Shaping a nanobody to the surface of YcgR

How does a binder hold a surface where hydrophobic side chains, exposed backbone and charges of both signs lie close together? It has to cover the nonpolar groups while giving a partner to any polar group it takes out of water. That is the problem posed by this site on the flagellar brake protein YcgR from Thauera aminoaromatica. All structures and binding effects here are a model's predictions, plausible but unmeasured.

The target: MAELSTPSPASPAPLDGGRGDELEKFTLRGARQILQLLQDLITHRGLITAHTGGGHSFMTAVLKVDEERGRVVLDPSPDPQANRRALAAPRLTCVTQLDGIRIQFPLVGLGEGQDKGRPALFAPLPAEMLRLQRREFYRLQVPLAHELSCLLKAEDLARKPVEVSARVIDIGAGGVAVVVPTGAAEFVIGGTLPACRLALPDGEPIELDLEVRNLNRQTQRNGTEQLRVGLRFAALPRAADTRIQRYIFKTERALNAKARGGL

The starting nanobody: DVQLVESGGGLVQAGGSLRLSCAASGFTFSSYAMYWGRQAPGKGREWVSGITSSGGSTAYASSVKGRFTISRDNAKNTLYLQMNNLKPEDTALYYCAREWPSYDEYLEAYFQHWGQGTQVTVSS

In silico complex, binder last:
Amino acid sequence: MAELSTPSPASPAPLDGGRGDELEKFTLRGARQILQLLQDLITHRGLITAHTGGGHSFMTAVLKVDEERGRVVLDPSPDPQANRRALAAPRLTCVTQLDGIRIQFPLVGLGEGQDKGRPALFAPLPAEMLRLQRREFYRLQVPLAHELSCLLKAEDLARKPVEVSARVIDIGAGGVAVVVPTGAAEFVIGGTLPACRLALPDGEPIELDLEVRNLNRQTQRNGTEQLRVGLRFAALPRAADTRIQRYIFKTERALNAKARGGL
Amino acid sequence: DVQLVESGGGLVQAGGSLRLSCAASGFTFSSYAMYWGRQAPGKGREWVSGITSSGGSTAYASSVKGRFTISRDNAKNTLYLQMNNLKPEDTALYYCAREWPSYDEYLEAYFQHWGQGTQVTVSS
């Protein structure tokens, strides 16, 4: 590809736009389309991050679709507390990827039960699914061993400038997600963090402006809280975009080779 | 229980001003960034403004920047939205929120942060 990037808002619509309008063209509402997409997730054994609210999530998978009863069957978490949160949540927001395309869908009315004698979670088929077929929505899960970090220039609780080195947990064409200890700095959705520095393995850190797009409080097993901060690249020079895409491509190829059992 | 109670809405002519309030209880207000959102009839939810927990930083939708001012009084557990130079397109149900979902996460506030809201109607 000769033309690697004009930076775009990689994410869903800008915060000050009609979010529903921007997402509508990626929204599947047809029953056949939804069933086919769920079946594709089953066939490809796609792992799904299921968000229960309050910054909590667990890993799951669609085990099957019960068309006759209009239900999906999900793999329960091995952590009973995660299952209890899921069952208590008014909705479960499921996020996954299929062939580089980000898939999102809500599940409501989650219940527990048995499937062929094994514990399982059940929900009615989702009324809609987002199939975000744009390169900017893909997010690579950064391997822990890479220790990717982003230096954030923010303010602490006393309104004083602070620099926070935040671990990058995922990265895409349009932004990163990072984790910081709760209380290390203040963030607000819509806020801008100027002159942050993203450290990639292949050169000097990239200086870039970031916009806060989401904030998710995560409670670890020991009760310690941390903050997951979703950050959009506000303006990304072509050279920086090229380096980010190269990192994503190389890392995904390496991960895919390992998963296919090259050992 | 988390409760957010909005007030201060009403009918106002274009060019006018209103000040909205949001009384918070059931949580440590000073520990959370807070948000105003709005929903016009037949439209999706629209982010309007946000403010950090200390009040040190604010953010605004481009459609209201320069006209609206978000503020908070942590001693009174109250969030405010001063709305000046109102336009008919500002007509909406206005609500405050402790969390704001993003479509990247598609995580909505699961609690009644979207309670009754306060109606703002701007006539031409």

Numbering runs sequentially along each chain, not by an antibody convention. At the start, binder Tyr35, Trp47, Thr52 and Ala59 cover the target loop from Glu186 to Gly190, and binder Ser53 and Ser54 hydrogen-bond to its Glu186. In CDR3, the third binding loop, Leu107 lies against target His51 and Thr93. Each design is compared with the baseline, the best so far. Poses move between designs, so contacts also change far from a substitution.

The E105Q form of the binder is predicted to grip the target about as tightly. Glu105 in CDR3 has no stable partner, whereas neutral Gln105 hydrogen-bonds to target Asn216 and, through its backbone, to target Arg102. Binder Leu107 meanwhile leaves target Thr93, which may offset the gain. The starting sequence remains the baseline.

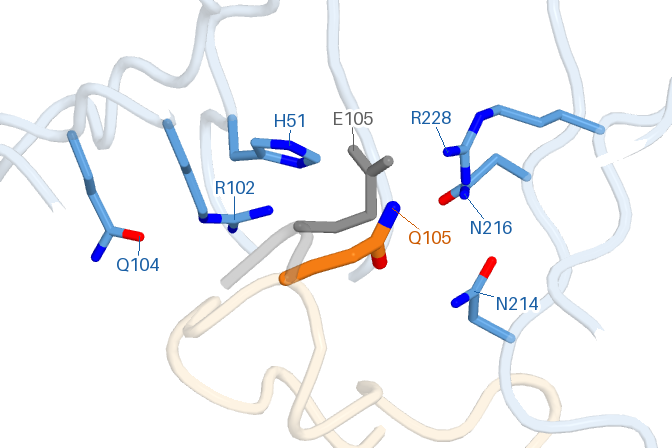
E105Q near target Arg102 and Asn216, with the old side chain gray, the new one orange and target residues blue. Throughout, dashed lines are the polar contacts of just the one model drawn; only those that persist from model to model count as bonds in the text.

My guess is that E99D strengthens binding. Glu99 in CDR3 makes no lasting contact, but Asp99, one methylene shorter, rests on target Gly54 and Gly55 and hydrogen-bonds to the Gly55 backbone. Glycines leave their backbone accessible, and the shorter acid apparently fits it better in this setting. This design becomes the baseline.

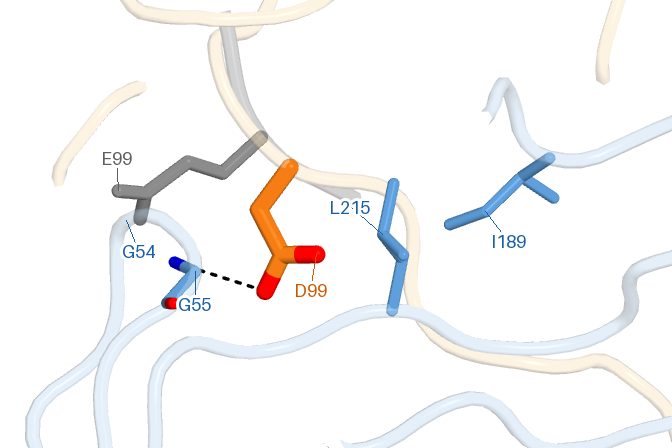
E99D beside target Gly54 and Gly55.

The S57L variant is expected to bind the target about equally. In CDR2, Ser57 hydrogen-bonds to target Glu155, while Leu57 simply leans on it. The trade seems even, and the substitution is not kept.

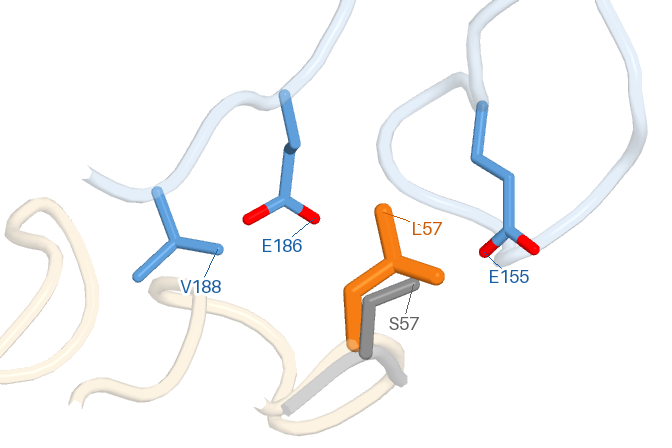
S57L with target Glu155, Glu186 and Val188.

Note on D99S+A109E: predicted binding probably goes down. Binder Ser99 still touches target Gly54 but lacks the aspartate's hydrogen bond to Gly55. Binder Glu109, like the alanine before it, only grazes the target's N-terminal stretch. The lost bond is a plausible cause, though the substitutions cannot be separated. The baseline stands.

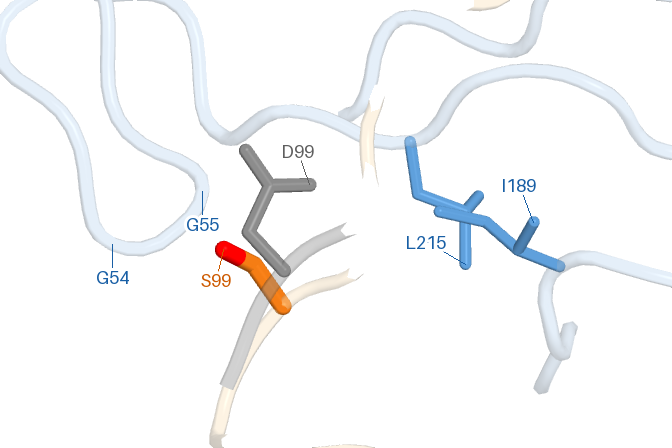
D99S beside target Gly54 and Gly55.

The D99E+Y103F+L107I+E108A form grips the target about as tightly in the model. Within CDR3, Glu99 bonds to the target's glycine backbone, Phe103 adds target Ile189 and Gly190 to the tyrosine's contact with Arg213, and Ala108 touches only lightly. Binder Ile107 exchanges target His51 and Val95 for Leu23, Gln104 and Leu132. Losses elsewhere, including binder Tyr106 against target Phe137, may balance the gains. Nothing is carried forward.

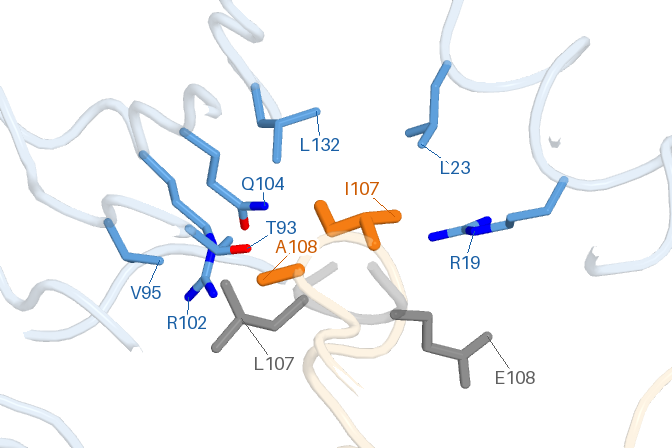
L107I+E108A among target Leu23, Val95, Gln104 and Leu132.

My prediction is that D99E+E105D+A109E leaves binding essentially unchanged. Binder Asp105 keeps the hydrogen bond to target Asn214 and switches its salt bridge from Arg228 to Arg102. Binder Glu99 holds the target glycines, and binder Glu109 stays peripheral. Similar interactions seem to replace one another, and the baseline stays.

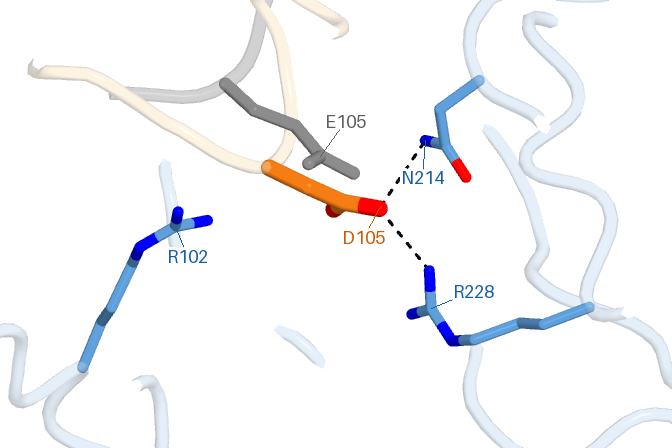
E105D with target Arg102, Asn214 and Arg228.

The D99E+P101A+A109E variant is predicted to bind far worse and is dropped. Binder Glu99 abandons the glycines for a salt bridge with target Arg217, while binder Tyr32 loses target His56 and Arg217. Pro101 in CDR3 has no stable contact, and its replacement merely brushes the glycines. Since the other two substitutions are tolerated in the preceding design, proline's rigidity may be shaping the loop, but P101A is not tested alone.

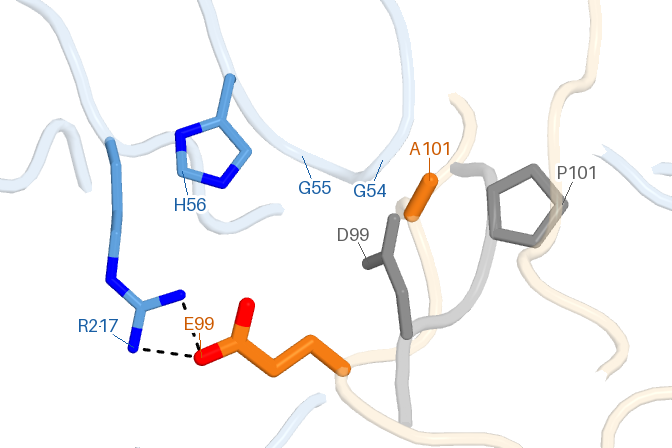
D99E+P101A near target Gly54, Gly55, His56 and Arg217, with the old binder overlaid on the new pose.

Note on S53Q+S57T+Y103F+A109E+F111M: predicted binding goes up. Binder Phe103, lacking tyrosine's hydroxyl, covers target Ile189 and Gly190 and pairs backbone to backbone with Arg213. Binder Glu109 now hydrogen-bonds to target His51. In CDR2, Gln53 and Thr57 give up the serines' bonds to target Glu186 and Glu155, while binder position 111 still has no regular partner. The CDR3 gains may outweigh these losses, though no single substitution can be credited. All five enter the baseline.

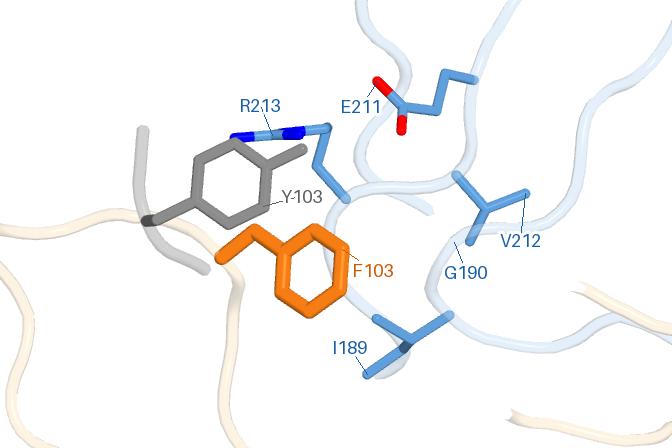
Y103F with target Ile189, Gly190 and Arg213.

The D99E form of this baseline is computed to grip the target far less tightly. Binder Asp99 rests on target Gly54, but Glu99 finds no stable partner, and binder Asp104 and Glu105 lose their salt bridges to target Arg102 and Arg19. Glutamate reaches the glycines in some earlier designs, so its fit probably depends on the surrounding loop. The baseline keeps Asp99.

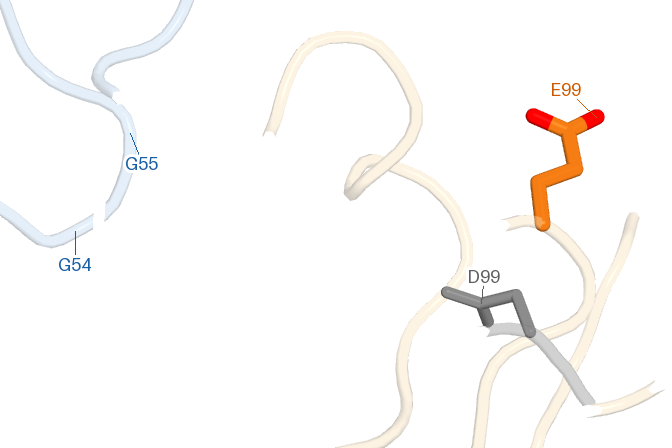
D99E beside target Gly54 and Gly55.

My guess from the model is that Q53S+D99E+E105A+L107I+E108A strengthens binding. Binder Ser53 regains its bond to target Glu186, and binder Glu99 now bonds to the backbone of target Gly54. Where the leucine met target His51 and Thr93, Ile107 nestles among target Thr93, Gln104, Phe105, Pro106 and Leu130. Binder Ala105 forfeits the bridge to target Arg19, while the backbone of binder Ala108 keeps target Thr93 and adds Arg91. Removing two acids may let CDR3 settle onto this partly hydrophobic patch. The whole set becomes the baseline.

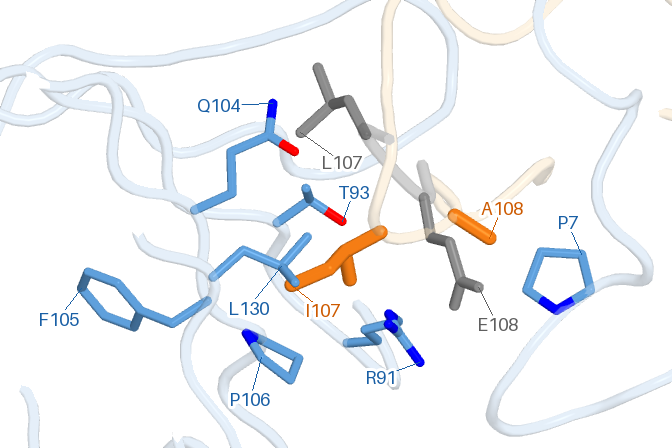
L107I+E108A with target Thr93, Phe105, Pro106 and Leu130, the old binder overlaid on the new pose.

The S53P+T57S+A105E variant is expected to bind slightly worse and is not kept. Binder Pro53 touches target Glu186 but has no hydroxyl to offer it, and binder Tyr106 loses its packing against target Gln104. Binder Ser57 bonds to target Glu155 and binder Glu105 forms a salt bridge with target Arg102, perhaps recovering part of the cost.

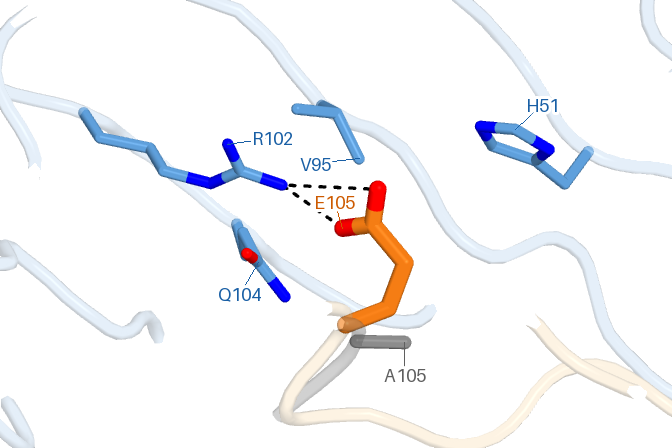
A105E near target Arg102 and Gln104.

Note on S53Y+G56E+A108D: predicted binding goes down sharply. The model cannot place this binder reliably, so there are no new contacts to interpret. In the baseline, binder Ser53 bonds to target Glu186, binder Gly56 lies near target Glu155, and binder Ala108 sits against target Arg91 and Thr93. Added bulk or charge could disturb any of these. The baseline stands.

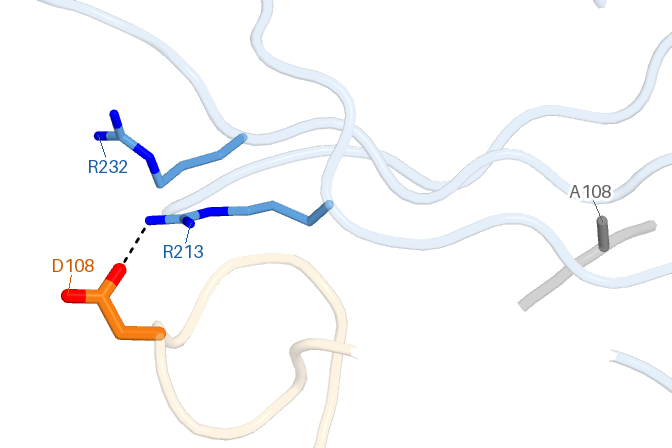
A108D with target Arg213 and Arg232, the old binder overlaid on the new pose.

The T57S form is predicted to grip the target about as tightly. Either side chain only skims target Glu155 and Val188, so the methyl group appears to matter little. The baseline keeps Thr57.

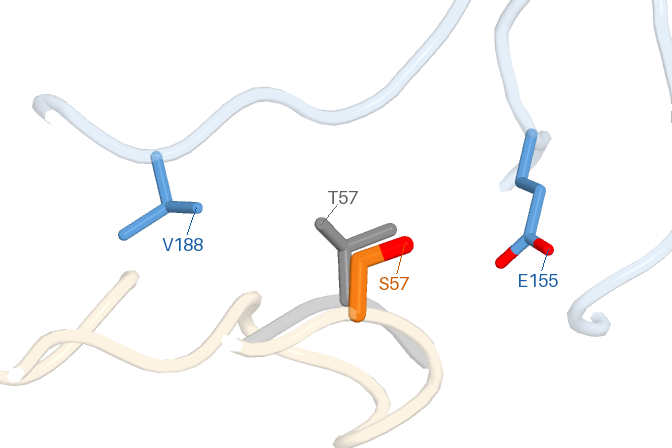
T57S near target Glu155 and Val188.

My prediction is that S53R+F103K greatly weakens binding. Binder Arg53 replaces the serine's hydrogen bond with a salt bridge to target Glu186, but approaches the like charge of target Arg217. Binder Lys103 loses target Ile189, Gly190 and Arg213, touching Leu4 in a different pose. Charge repulsion and the lost ring may both contribute, and neither substitution is kept.

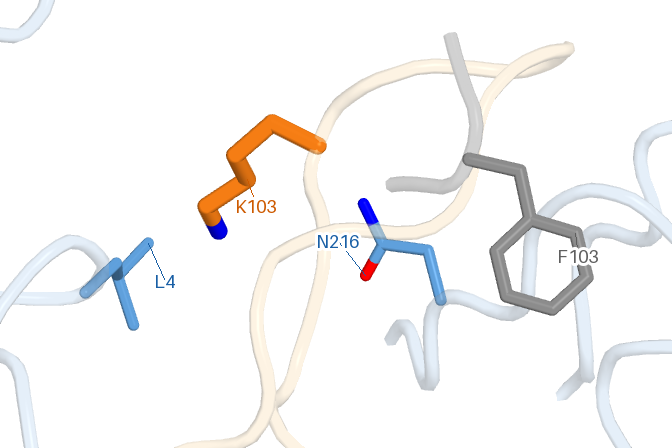
F103K with target Leu4 and Asn216, the old binder overlaid on the new pose.

The best design overall carries S57T+Y103F+E105A+L107I+E108A+A109E+F111M relative to the start. It is predicted to bind far better, with a confidently modelled interface.

Its sequence: DVQLVESGGGLVQAGGSLRLSCAASGFTFSSYAMYWGRQAPGKGREWVSGITSSGGTTAYASSVKGRFTISRDNAKNTLYLQMNNLKPEDTALYYCAREWPSFDAYIAEYMQHWGQGTQVTVSS

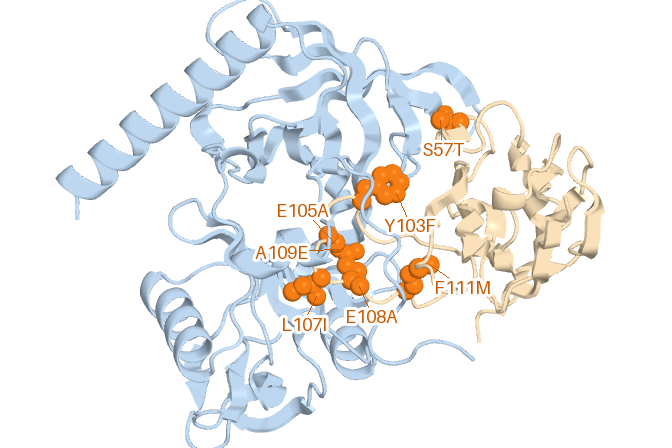
The final complex, with the target pale blue, the binder pale orange and side chains that differ from the start as orange spheres.

The predictions favor a binder that covers the target's Glu186 to Gly190 loop with Tyr35, Trp47 and Thr52, and offers Glu186 small hydrogen-bond donors at positions 53 and 54. In CDR3 they favor an aromatic ring at 103 against target Ile189, and a branched hydrophobic residue at 107 against target Phe105 and Leu130, flanked by binder Tyr106 and a small residue at 108. These preferences rest on modelled contacts and grouped substitutions.

Binder position 99 suits an acid facing the target glycines. Aspartate wins both isolated comparisons, although the best design accommodates glutamate. Binder positions 57 and 105 are comparatively tolerant. The predictions caution against tyrosine or arginine at 53, lysine at 103, added acids at 56 and 108, and replacing Pro101, though each accompanies a large loss only in combination with other substitutions.